# Designing a minibinder for sulfurtransferase TusB

The target is sulfurtransferase TusB from Candidatus Hamiltonella defensa.

Target sequence: MLYTLSRSPYRADCLALSHFLSKDDDLLFMQDGVIALLNKSYFFKCHELTNVFILEEDLMARGLQFFMPKEARRINYQDFVQLTIKHKQHIAW

Starting binder: PSLREIVEDPRYLEVFRAIREAIRTDSDEEKERLADRVVALSSLDATGIIIRLLRRAVKASGGTVNPSLVRFLRALERRYRAAAAA

All structures and binding effects described here are computed, and only experiments could confirm them.

## Design 1

With the starting binder as the template, what does F16→R + R24→E in helix 2 do?

Result: Predicted affinity is far lower, and the template stays. Binder F16 originally rests against target H19 and F20, while R24 touches target M1 and forms a salt bridge with D25. The variant cannot be placed reliably on the target. Losing aromatic packing or facing D25 with a like charge could each be responsible.

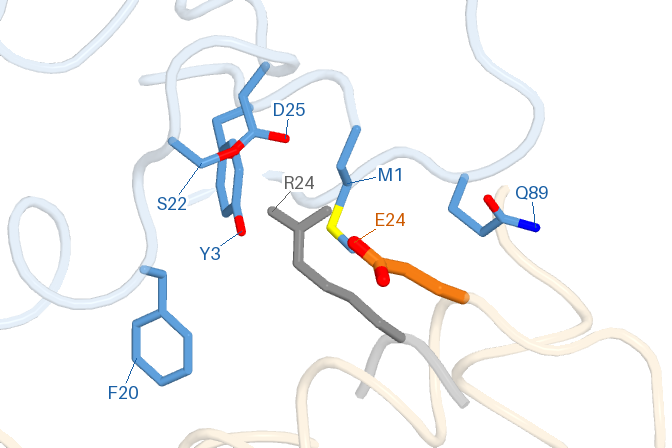
R24→E is shown with the old side chain in gray, the new one in orange and target residues, including M1 and D25, in blue. Each close-up shows one of several predicted models, with close polar atoms joined by dashes; the description keeps to bonds found in a majority of the models.

## Design 2

What happens with A60→R in helix 4?

Result: The predicted effect is positive, and this becomes the template. Alanine touches only target A92. Arginine lies against both A92 and W93 and hydrogen-bonds to their backbones. Its reach and hydrogen-bond donors appear to outweigh any repulsion from nearby target R7.

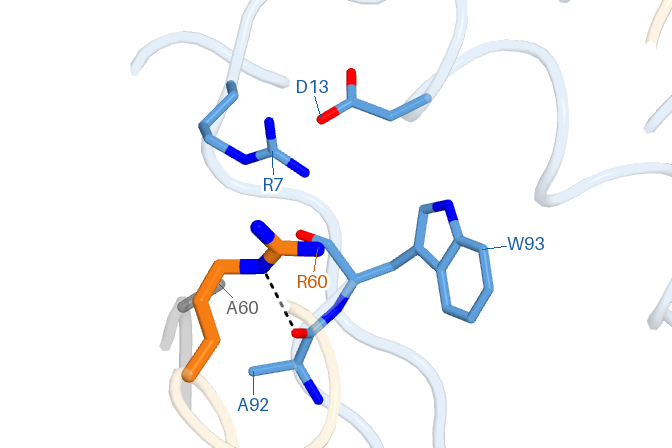
A60→R is shown with target R7, D13, A92 and W93.

## Design 3

How does F16→I + A57→V, in helices 2 and 4, compare?

Result: Predicted affinity is about the same, so neither substitution is kept. Isoleucine retains contact with target F20 but loses H19, against which binder V7 now packs. Valine meets target W93, as alanine does. Both positions stay hydrophobic, which may explain the tolerance, though opposing effects could also cancel.

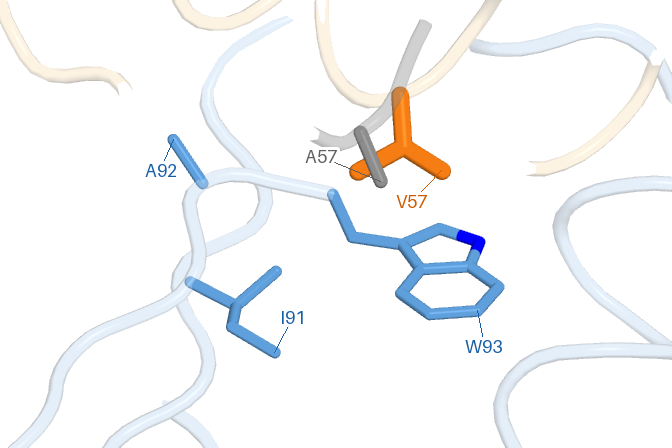
A57→V appears beside target I91, A92 and W93.

## Design 4

Does N66→S, in a binder loop, change the prediction?

Result: The predicted effect is neutral, and the template keeps N66. Serine trades asparagine's hydrogen bond to the target H90 backbone for one to Q89, and still touches I91. One polar contact seems able to replace another here. Elsewhere, binder R24 loses its salt bridge to target D25 at no evident net cost.

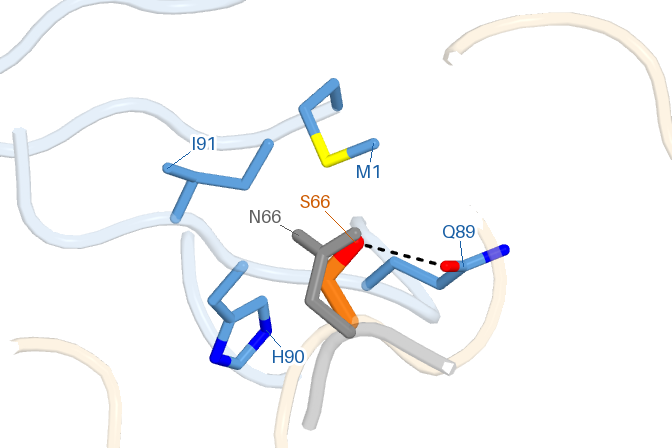
N66→S is drawn with target M1, Q89, H90 and I91.

## Design 5

What does R60→S do in helix 4?

Result: This design is less likely to bind, by the model, so R60 stays. Serine touches target A92 but gives up the packing against W93 and the hydrogen bonds to both backbones. Binder V65 and N66 also lose their bonds to target H90. Like alanine, serine is probably too short to do arginine's work.

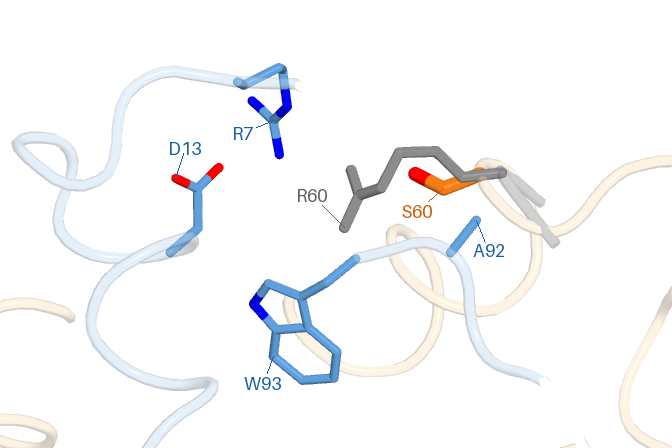
R60→S is shown among target R7, D13, A92 and W93.

## Design 6

How does F16→E fare in helix 2?

Result: It is expected to hurt severely and is dropped. No dependable bound structure emerges, so the explanation rests on phenylalanine's contacts with the rings of target H19 and F20. Burying a charge there is probably costly, which fits both the arginine-containing design 1 and the tolerated isoleucine of design 3.

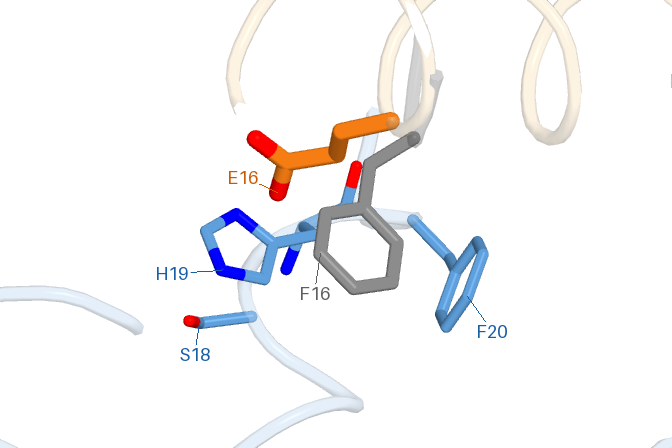
F16→E, with the variant laid onto the template's pose, is shown near target S18, H19 and F20.

## Design 7

What follows from L3→W + S61→L, in helices 1 and 4?

Result: The predicted effect is strongly negative, leaving the template unchanged. Tryptophan keeps the contacts with target A12 and D13 and adds a hydrogen bond to D13. Leucine at 61 replaces serine's bond to the target A92 backbone with packing against I91 and A92, while binder A57 loses target W93. Extra bulk may shift the helices, but neither substitution can be singled out.

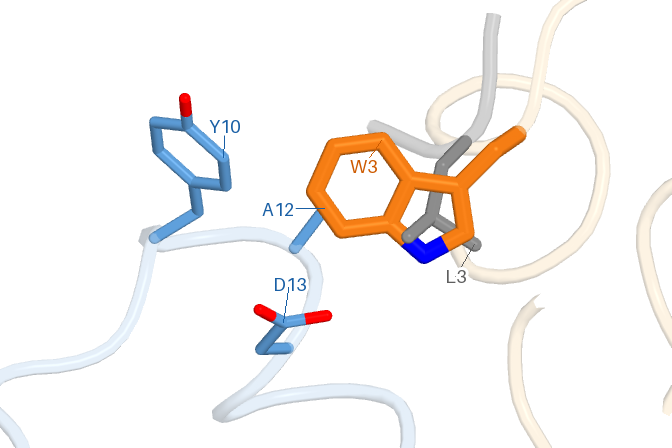
L3→W appears with target Y10, A12 and D13.

## Design 8

What about S61→Y on its own?

Result: Predicted affinity is lower, and S61 is retained. Tyrosine leans on target A92 and hydrogen-bonds to T4, but the bond to the A92 backbone is gone. In helix 1, binder L3 loses target D13, and R4 loses target Y10 and A12. A large ring here may change how the whole binder sits.

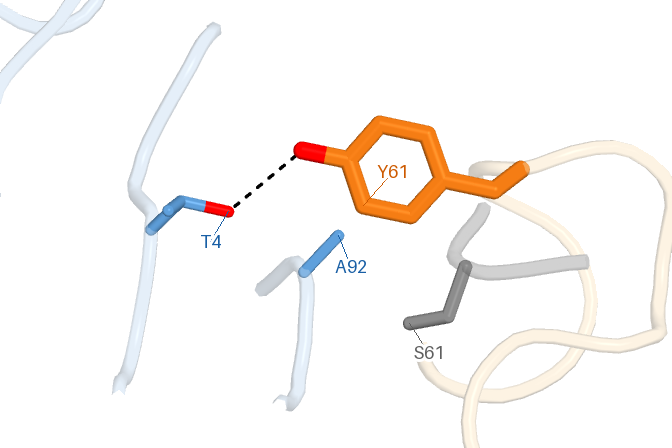
S61→Y, with the old binder laid onto the new pose, is shown beside target T4 and A92.

## Design 9

How does the binder respond to R24→E + S61→E?

Result: By the model, it is far less likely to bind, and both substitutions are discarded. Its placement is too uncertain to reveal new contacts. Glutamate at 24 would presumably repel target D25, while at 61 it cannot donate serine's hydrogen bond to the target A92 backbone. Either could contribute.

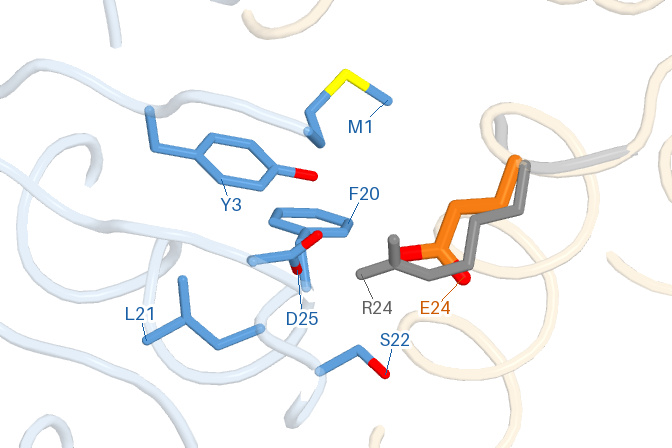
R24→E, with the variant laid onto the template's pose, is drawn near target M1, S22 and D25.

## Design 10

What does A57→V + S61→T do within helix 4?

Result: Predicted affinity is higher, and both substitutions join R60 in the template. Valine keeps the contact with target W93, and threonine preserves the hydrogen bond to the A92 backbone. Elsewhere, binder R20 switches from the target L21 backbone to S22 and the F20 backbone, and the binder I23 backbone bonds to target Q89. Slightly larger side chains of similar chemistry may improve the fit, though the credit belongs to the pair.

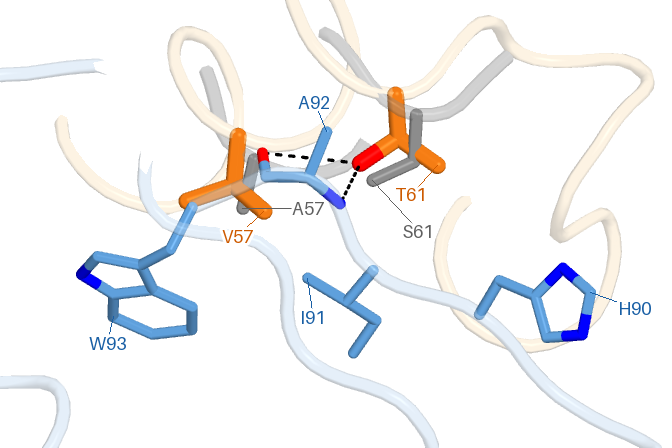
A57→V + S61→T is shown with target H90, I91, A92 and W93.

## Design 11

What is the effect of N66→A in the loop?

Result: Predicted affinity is much lower, so N66 stays. Alanine cannot make asparagine's hydrogen bond to the target H90 backbone and finds no lasting contact. The bonds that binder R20 and I23 gain in design 10 also vanish. Since serine is tolerated, a side-chain hydrogen bond probably anchors this loop.

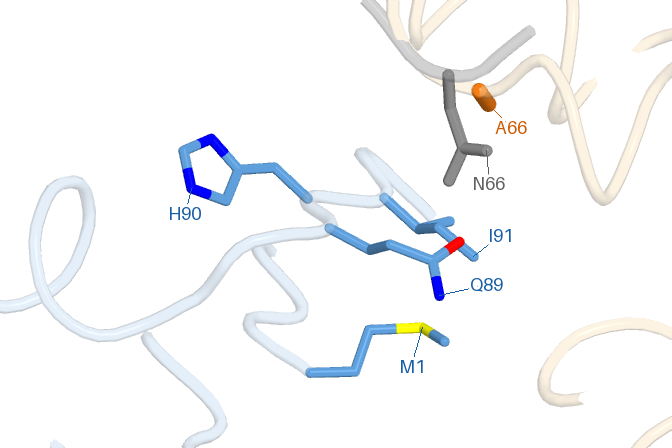
N66→A appears beside target M1, Q89, H90 and I91.

## Design 12

How does V7→A + K31→I, in helices 1 and 3, fare?

Result: The pair is expected to hurt and is not carried forward. Alanine keeps valine's contact with target L15 and the backbone hydrogen bond to H19, but loses A16. Binder position 31 has no stable contact with the target as either lysine or isoleucine.

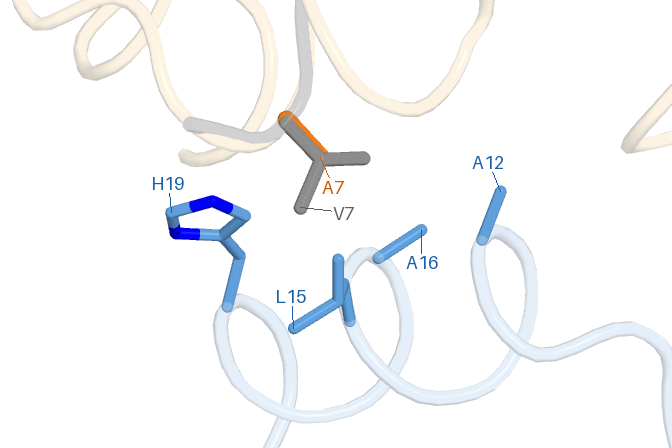
V7→A is drawn with target A12, L15, A16 and H19.

## Design 13

What does V7→A do alone?

Result: Predicted affinity is essentially unchanged, and the template keeps V7. Alanine again holds target L15 and H19 without reaching A16, so that contact seems dispensable. This points to K31→I, alone or in combination, as the liability in design 12, for reasons the contacts do not reveal.

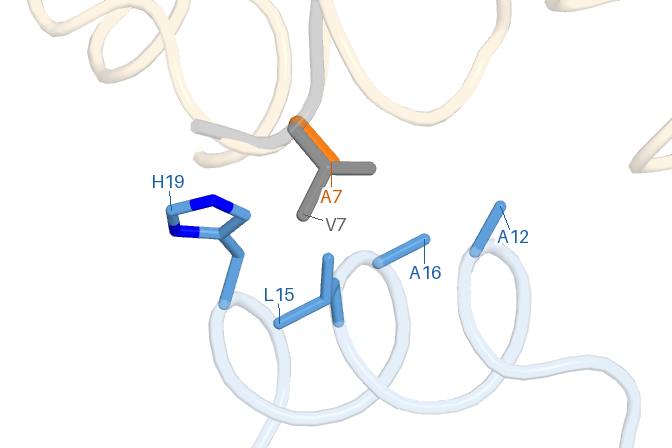
The single substitution V7→A is shown with target A12, L15, A16 and H19.

## Design 14

What happens with R24→G in helix 2?

Result: The predicted effect is negative, and R24 remains. Glycine only grazes target Q89, giving up the packing against M1 and the salt bridge with D25. Binder L3, L53 and R60 also lose contacts with target D13. The missing side chain is a likely cause, and glycine may loosen the helix too.

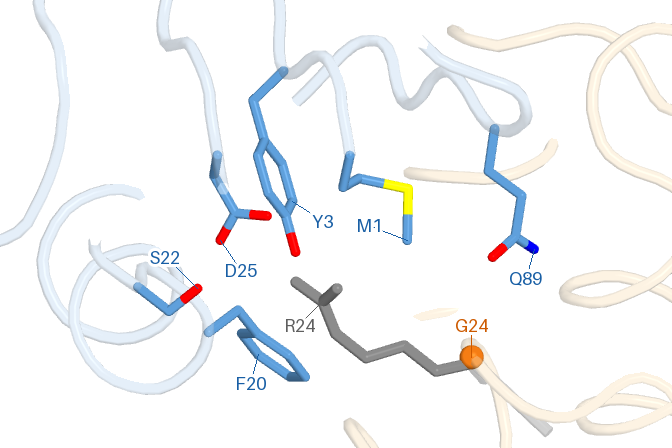
R24→G appears with target residues including M1, D25 and Q89.

## Design 15

How does R4→V in helix 1 compare?

Result: The design is about as likely to bind, by the model, and the template stands. Arginine only brushes target Y10, A12 and L15, whereas valine settles against A12. Exchanging marginal contacts for a small hydrophobic one apparently matters little.

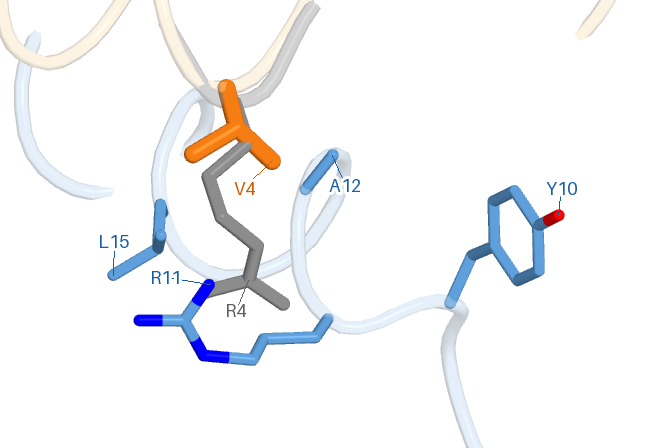
R4→V is shown near target Y10, R11, A12 and L15.

## Design 16

What does T64→P + N66→F do in the loop?

Result: Predicted affinity is lower, so neither substitution is adopted. Phenylalanine lies against target M1, Q89 and I91 but loses the hydrogen bond to the H90 backbone. As with alanine at 66, binder R20 and I23 lose hydrogen bonds too. Packing may be a poor replacement for a polar anchor, although proline could also reshape the loop. Position 64 has no lasting target contact before or after.

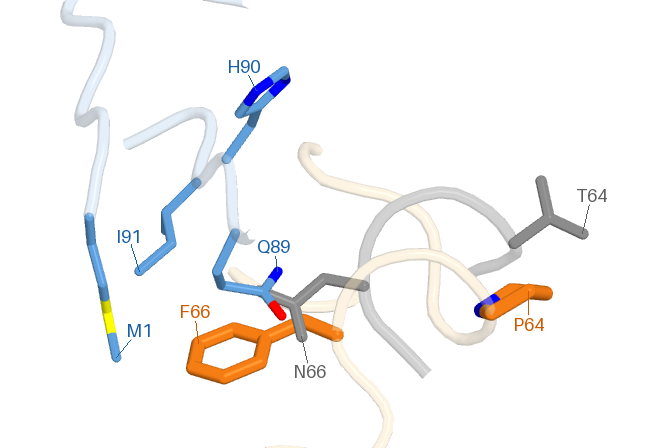
T64→P + N66→F is drawn with target M1, Q89, H90 and I91.

## What this target wants from a binder

The best is design 10, carrying A57→V + A60→R + S61→T. Its predicted affinity is far higher than the starting binder's, and its interface is modelled with confidence.

Final binder: PSLREIVEDPRYLEVFRAIREAIRTDSDEEKERLADRVVALSSLDATGIIIRLLRRVVKRTGGTVNPSLVRFLRALERRYRAAAAA

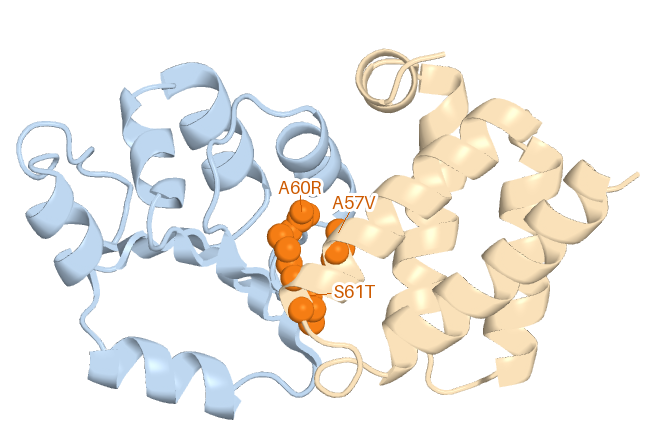
The final complex shows the target in pale blue and the binder in pale orange, with side chains that differ from the start as orange spheres.

Near the target's C-terminus, the predictions favor arginine at binder position 60. In the final model it packs against target R7, A92 and W93, bonds to the W93 backbone and forms a salt bridge with D13, as binder R56 also does. They also favor a small hydrophobic residue at 57 against target W93, a compact hydroxyl side chain at 61 for the A92 backbone, and asparagine or serine at 66 to bond with H90 or Q89.

In helix 2, the predictions favor a hydrophobic residue at 16 against target F20, and arginine at 24 beside target M1 and D25. Binder I19 and R20 also contact target F20, though neither is varied. In helix 1, position 4 tolerates valine and position 7 alanine.

The predictions argue against charge at 16, short side chains at 60, bulk at 61, glycine at 24 and nonpolar residues at 66. Glutamate at 24 or 61 and isoleucine at 31 also look unfavorable, though they appear only in paired substitutions.